Q: What surface of the target does this nanobody cover?

A: A largely hydrophobic patch on a phage minor tail protein, where short helices and loops meet beta strands. The structures and outcomes described here are computed; none is a measurement.

Q: The target is: MELTWLQGAREELATLDEPLRSAVESEAATMFADSAPAAAFISAPSIMTVELPCGVEIDFEEAEEGCRVVHVTI

The starting nanobody is: QVQLVETGGGLVQPGGSLRLSCTASGFTSSIEYMTWYRQAPGKQRELVAVILLKIGATNYTDSVRGRFTISRDNTKNMVYLQMNSLKPEDTAVYYCNVDGSDSWGQGTQVTVSS

Modelled complex:
């Protein structure tokens, strides 16, 4: 499963200082490596929210080959 | 055979709160996600909230966003719906469901009336 980031989410991520920014990147990559959330996306609504272990929330949606992060919220 | 039991419904005034519980049993594999639906008299059943059990990701229908919170206890295959700031429009029988299955419980009645 592939995790991609919309440009707006990349900009939000870039506002975080280290080590938090790197934690978000690595925790999201790990979390979505094993996930198969496609069935939940078939039922509207389509955007899901999850809190990473570091405490940062991300919103994500289904993409062709995995998931796409659309927002990063502290 | 999957069995679903919803509890926690009741009669409350507008602005009140209720916490619903859903227990799922009788399954032979892990559950991927759980949902809350509701059905008011004379209306079609509508999605309220969803949670992915493995990672805890959530979503809500717009009319409840910010007021309702779905949560989980993976150790017990239990899911909760915390309902705050209740409105008369929230009056319905609430049902939980697992993995989009055809199995349904009896539901729990929520009535919001002044």

With each chain numbered sequentially, not by an antibody scheme, what touches what?

A: In the binder's CDR2, Val50 rests on target Met48, Leu52 on Ala40 and Met48, Ile55 on Met31, Phe32 and Phe60, and Ala57 on Met48, Val50 and Phe60. Binder Thr58 forms a backbone-to-backbone hydrogen bond with target Thr49, while Asn59 hydrogen-bonds to the Ile47 backbone and touches Met48. In CDR1, Tyr33 meets target Ala39. This is the initial working design, and all replacements are in the binder.

Q: Does L52I+I55V raise, lower or preserve binding?

A: It sharply lowers predicted binding. Leu52 and Ile55 lie against target Met48 and Phe32 respectively, and the variant has no reliable placement. Both replacements stay hydrophobic, so branching and reach may matter here.

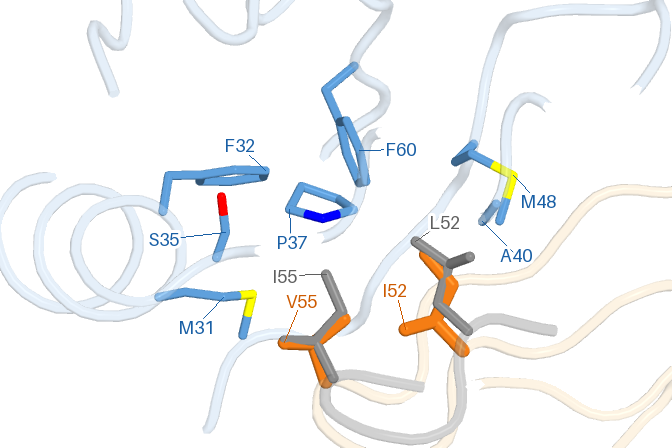
L52I+I55V near target Met31, Phe32, Met48 and Phe60, with old side chains gray, new ones orange and target residues blue. Here and below, any dashes link polar atoms that lie close in one sampled model; the description keeps to bonds found in a majority of the models.

Q: Would L52S+A57R help or hurt the interaction?

A: Hurt, badly, in the prediction, which settles on no pose. Serine probably gives up leucine's cover of target Met48, while arginine brings bulk and charge toward Val50 and Phe60.

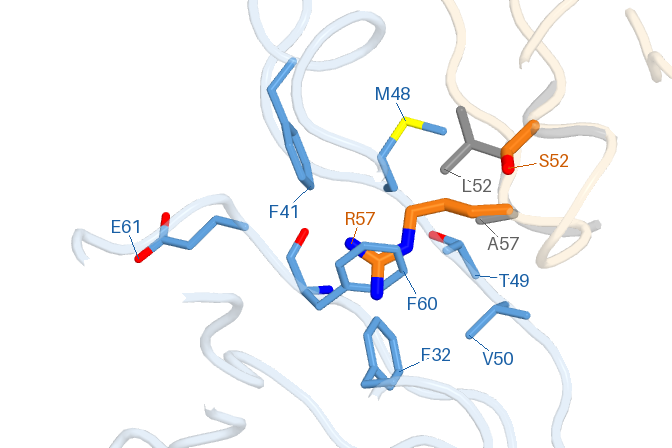
L52S+A57R laid onto the working design's pose, near target Met48, Val50 and Phe60.

Q: Is I55Y+N59F an upgrade?

A: No, a predicted downgrade, with uncertain docking. Phenylalanine lacks the amide that lets Asn59 bond to target Ile47, and tyrosine may fit poorly beside Met31 and Phe32.

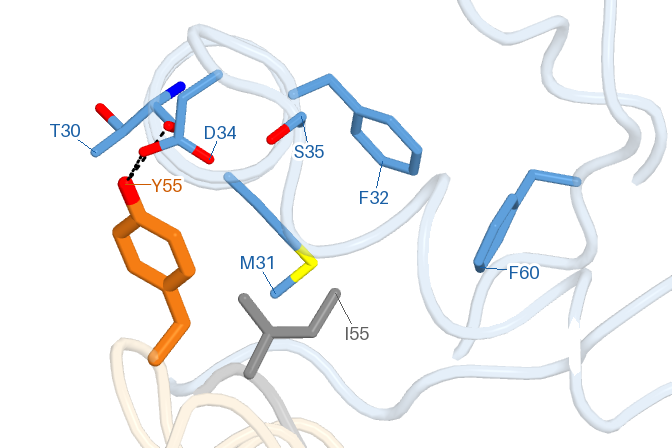
I55Y beside target Met31, Phe32 and Phe60.

Q: Would L52Y+I55Y make the nanobody bind any differently?

A: Yes, far more weakly, as modelled. No dependable complex emerges; the rings may crowd the space that aliphatic side chains occupy against target Met48 and Phe60.

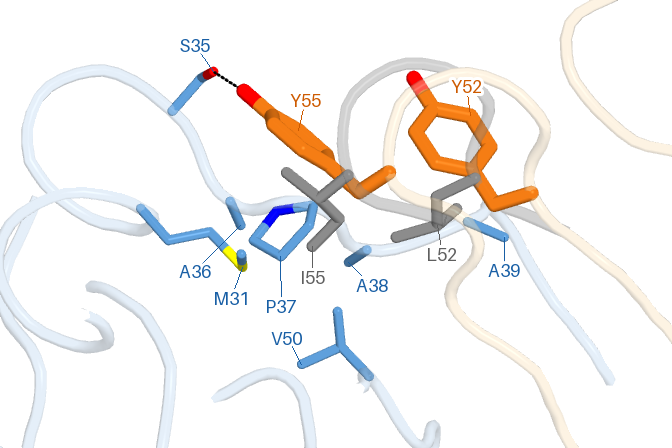
L52Y+I55Y near target Met31, Pro37 and Val50.

Q: Does L52E+A57S strengthen, weaken or preserve binding?

A: It greatly weakens computed binding and leaves the pose unresolved. Both original residues touch target Met48, and burying a carboxylate and a hydroxyl there would likely cost hydration with little in return.

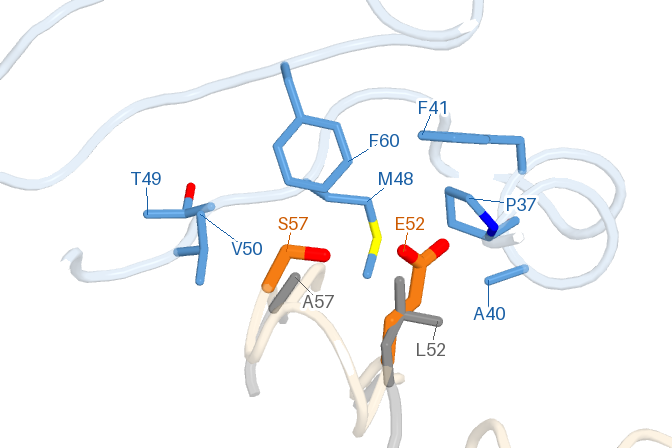
L52E+A57S overlaid on the working design's pose, near target Ala40, Met48 and Phe60.

Q: Would I55F+G56T help or hurt?

A: It is predicted to hurt considerably, with no trustworthy docking. Phenylalanine may not fit Ile55's place among target Met31, Phe32 and Phe60. Gly56 only grazes target Thr49 and Val50, but beta-branched threonine could strain the loop.

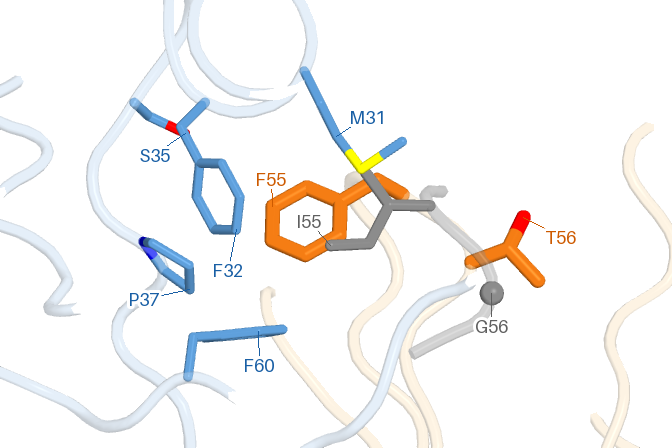
I55F+G56T near target Met31, Phe32 and Phe60.

Q: Is Y33T+L52T+A57F an improvement?

A: No, a large predicted setback, without a credible pose. Shrinking Tyr33 and Leu52 may forfeit contact with target Ala39 and Ala40, while phenylalanine may overfill the space beside Val50.

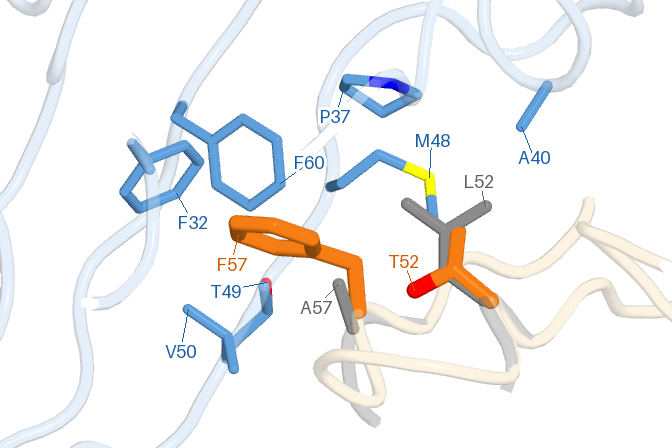
L52T+A57F placed on the working design's pose, near target Ala40, Met48 and Val50.

Q: Would E32K+L52D change binding?

A: Yes, it is expected to be much weaker, and the placement is unclear. Binder Glu32 has no lasting contact to lose, so the likelier cause is aspartate's charge where leucine meets target Ala40 and Met48.

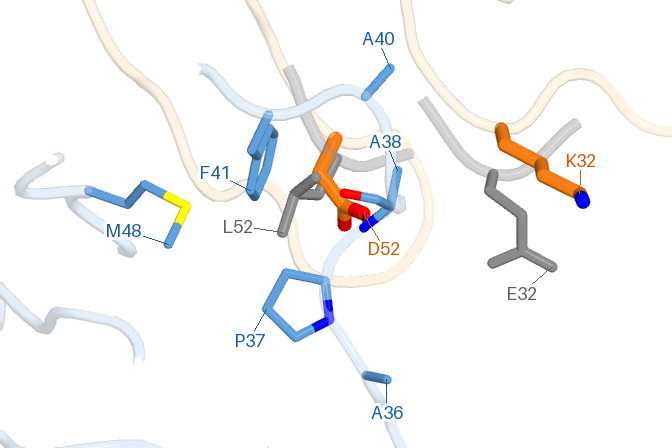
E32K+L52D near target Ala36, Ala40 and Met48.

Q: Does L52Y+N59E raise, lower or maintain affinity?

A: It lowers predicted affinity, and no pose is convincing. Glutamate cannot donate a hydrogen bond to the target's Ile47 backbone as asparagine can, and tyrosine may again be too bulky beside Met48.

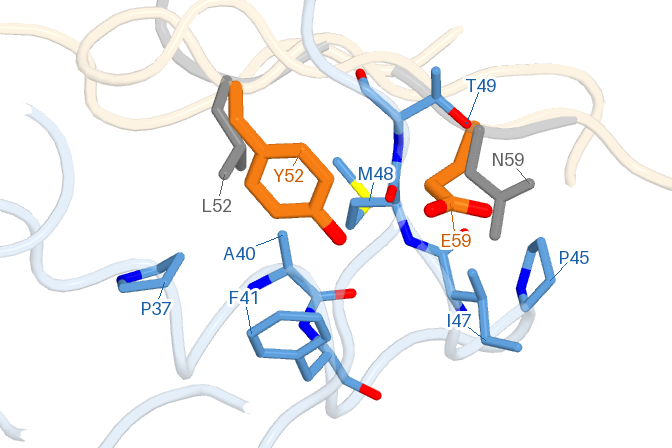
L52Y+N59E superimposed on the working design's pose, near target Ala40, Ile47 and Met48.

Q: Would A57L+T58Y help or harm the interaction?

A: Harm it severely, by the prediction, leaving the docking in doubt. Leucine in Ala57's place may push the chains apart, which would also disturb the neighboring backbone bond to target Thr49.

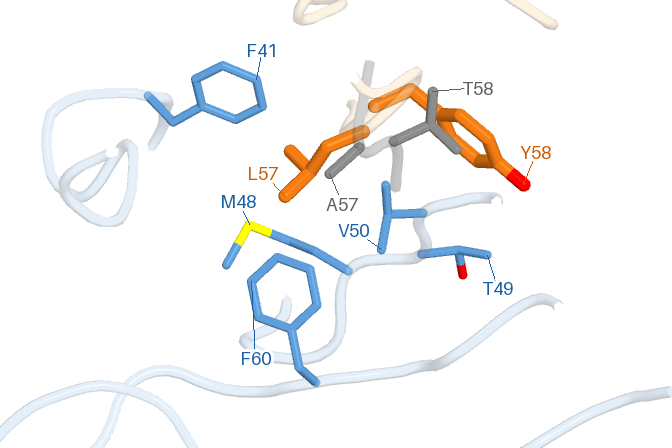
A57L+T58Y near target Met48, Thr49, Val50 and Phe60.

Q: Is T35I+T58W+G100S an upgrade?

A: Yes, a predicted upgrade, and it becomes the working design. Trp58 keeps the backbone bond to target Thr49 and spreads its ring over Thr49, Val50, Glu51 and Glu57, although binder Leu52 loses touch with Ala40. Positions 35 and 100 make no persistent contact before or after, so tryptophan is the plausible contributor, but it is not tested alone.

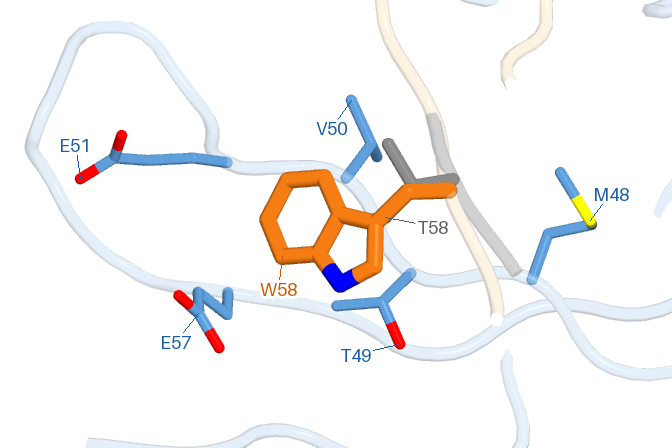
T58W beside target Thr49, Val50, Glu51 and Glu57.

Q: Would Y33V+L52M bind any differently from that design?

A: Yes, more strongly in the prediction, and both replacements carry forward. Tyr33 by now only skims target Ala38 and Phe41, whereas Val33 sits against Ala40. Leu52 rests on just Met48; Met52 also reaches Pro37, Ala40, Phe41 and Phe60. Its flexible, unbranched chain seems suited to this hydrophobic hollow, though the pair shares the credit.

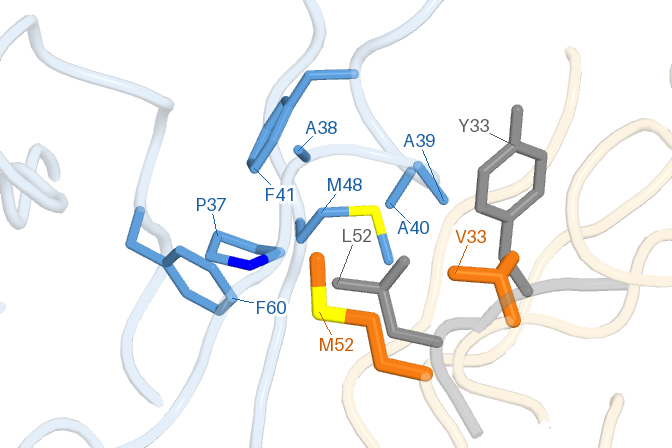
Y33V+L52M among target Pro37, Ala40, Phe41, Met48 and Phe60.

Q: Does V33D+G56P increase, decrease or preserve binding?

A: It steeply decreases modelled binding. Asp33 keeps valine's contact with target Ala40 and adds hydrogen bonds to the Ala39 and Ala40 backbone. Pro56 and Ile55 now press on target Val50, while Met52 trades Phe41 for Ala38. These contacts do not explain the drop; a partly buried charge or a strained loop might.

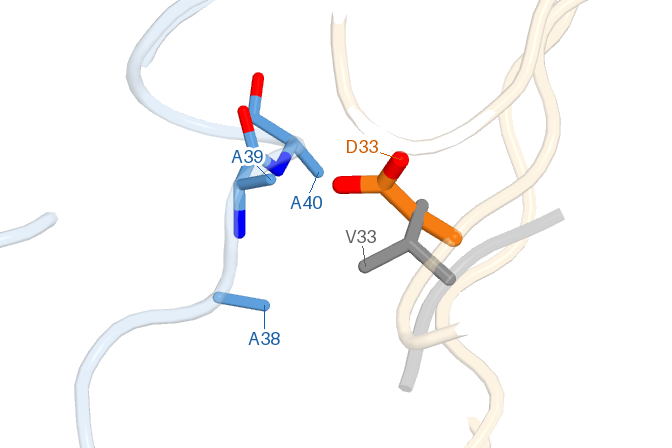
V33D beside target Ala38, Ala39 and Ala40.

Q: Would I55V+A57Y+D99K help or hurt?

A: Hurt greatly, as computed, with no firm pose. Valine shortens the reach toward target Phe32, and tyrosine probably crowds Met48 and Val50. Asp99, in CDR3, has no stable contact to give up.

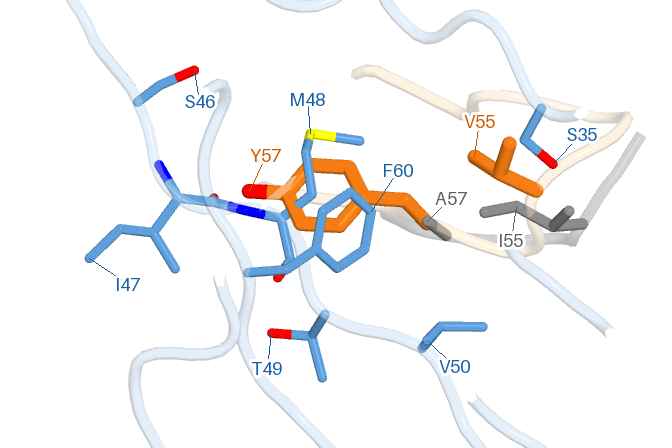
I55V+A57Y laid onto the working design's pose, near target Met48, Val50 and Phe60.

Q: Is V33E+V50T+A57V a step up?

A: No, a long step down in the prediction, and the binder's position is uncertain. Glutamate and threonine put polar groups where valines touch target Ala40 and Met48, and even valine may be too large at 57.

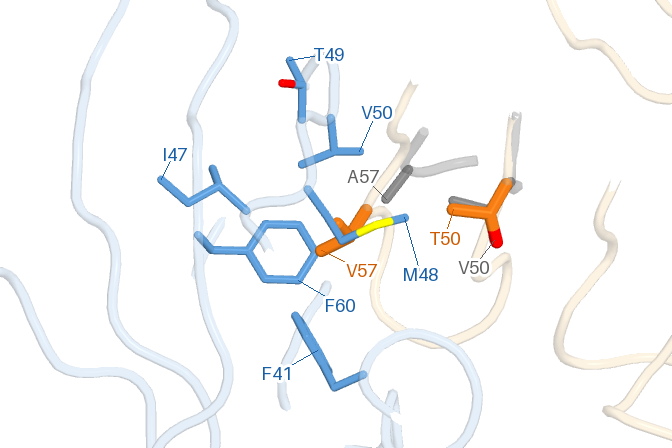
V50T+A57V overlaid on the working design's pose, near target Met48, Val50 and Phe60.

Q: Would G56D+W58G+S100L alter binding?

A: Yes, predicted binding is far weaker, with no clear docking. Glycine removes the ring covering target Thr49, Val50, Glu51 and Glu57, and may loosen the backbone pairing. Gly56 and Ser100 have little or no contact, so their part is hard to judge.

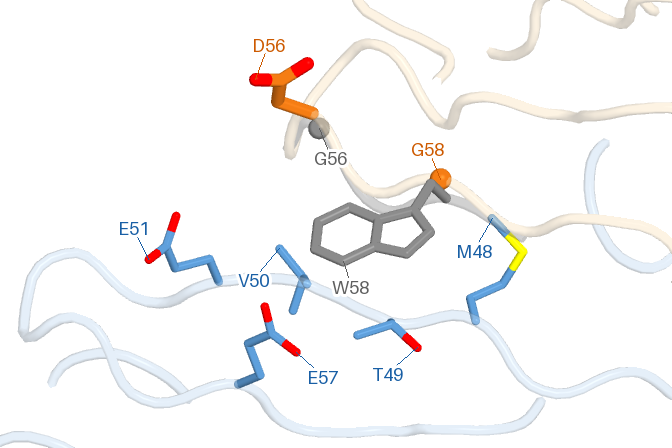
G56D+W58G placed on the working design's pose, near target Thr49, Glu51 and Glu57.

Q: Does V33A+A57L raise, lower or preserve binding?

A: It lowers expected binding markedly, and no pose holds up. Alanine offers target Ala40 less surface than valine does, and leucine again suggests crowding against Met48, Val50 and Phe60.

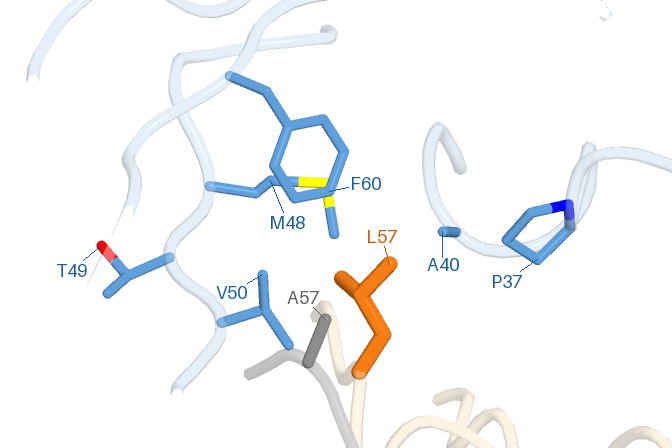
A57L near target Met48, Val50 and Phe60.

Q: Would E32T+G56N help or hurt?

A: Help, according to the prediction, so this becomes the working design. Glu32 brushes target Ala36 and Thr32 brushes Ala40; Asn56, like glycine, only grazes target Thr49 and Val50. Elsewhere, binder Lys54 gains a salt bridge with target Asp34. The benefit may be indirect, through loop shape or the removal of a nearby negative charge.

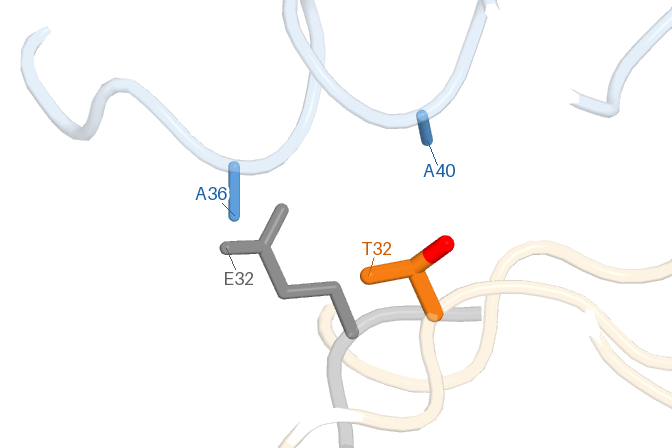
E32T near target Ala36 and Ala40.

Q: Is T32V+M52F an upgrade?

A: No, a major predicted downgrade, lacking a reliable pose. Thr32 has little contact to lose, so the likelier trouble is a rigid ring failing to follow methionine's path among target Ala40, Phe41, Met48 and Phe60.

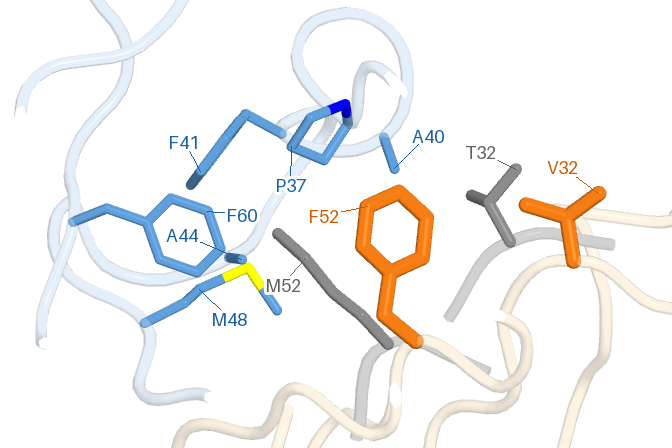
T32V+M52F near target Ala40, Phe41, Met48 and Phe60.

Q: Which design is best overall?

A: The one carrying E32T+Y33V+T35I+L52M+G56N+T58W+G100S. It is predicted to bind far better than the start, with a confidently modelled interface.

Its sequence is: QVQLVETGGGLVQPGGSLRLSCTASGFTSSITVMIWYRQAPGKQRELVAVIMLKINAWNYTDSVRGRFTISRDNTKNMVYLQMNSLKPEDTAVYYCNVDSSDSWGQGTQVTVSS

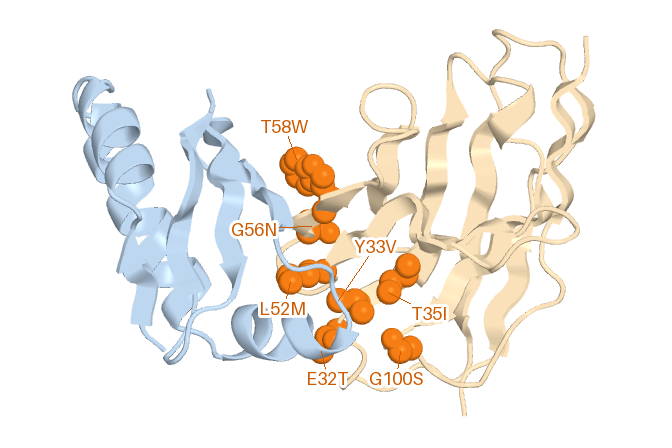
The final complex, with the target pale blue, the binder pale orange and side chains that differ from the start as orange spheres.

Q: What does this target want from a binder?

A: The predictions favor a closely fitted, mostly hydrophobic CDR2. That means flexible methionine at 52 against target Ala40, Phe41, Met48 and Phe60, isoleucine at 55 against Met31, Phe32, Pro37 and Phe60, and small alanine at 57. Valines at binder positions 33 and 50 cover target Ala40 and Ser43, and Pro45 and Met48, respectively. Along the strand, they favor tryptophan at 58 with its backbone bonded to target Thr49, and asparagine at 59 bonded to Ile47. At the rim, binder Lys54 pairs with target Asp34.

They disfavor anything larger than alanine at 57, aromatic rings at 52 or 55, polar residues at 52 and acidic ones at 33. Every design changes several residues together, so these preferences are inferred from patterns rather than isolated effects.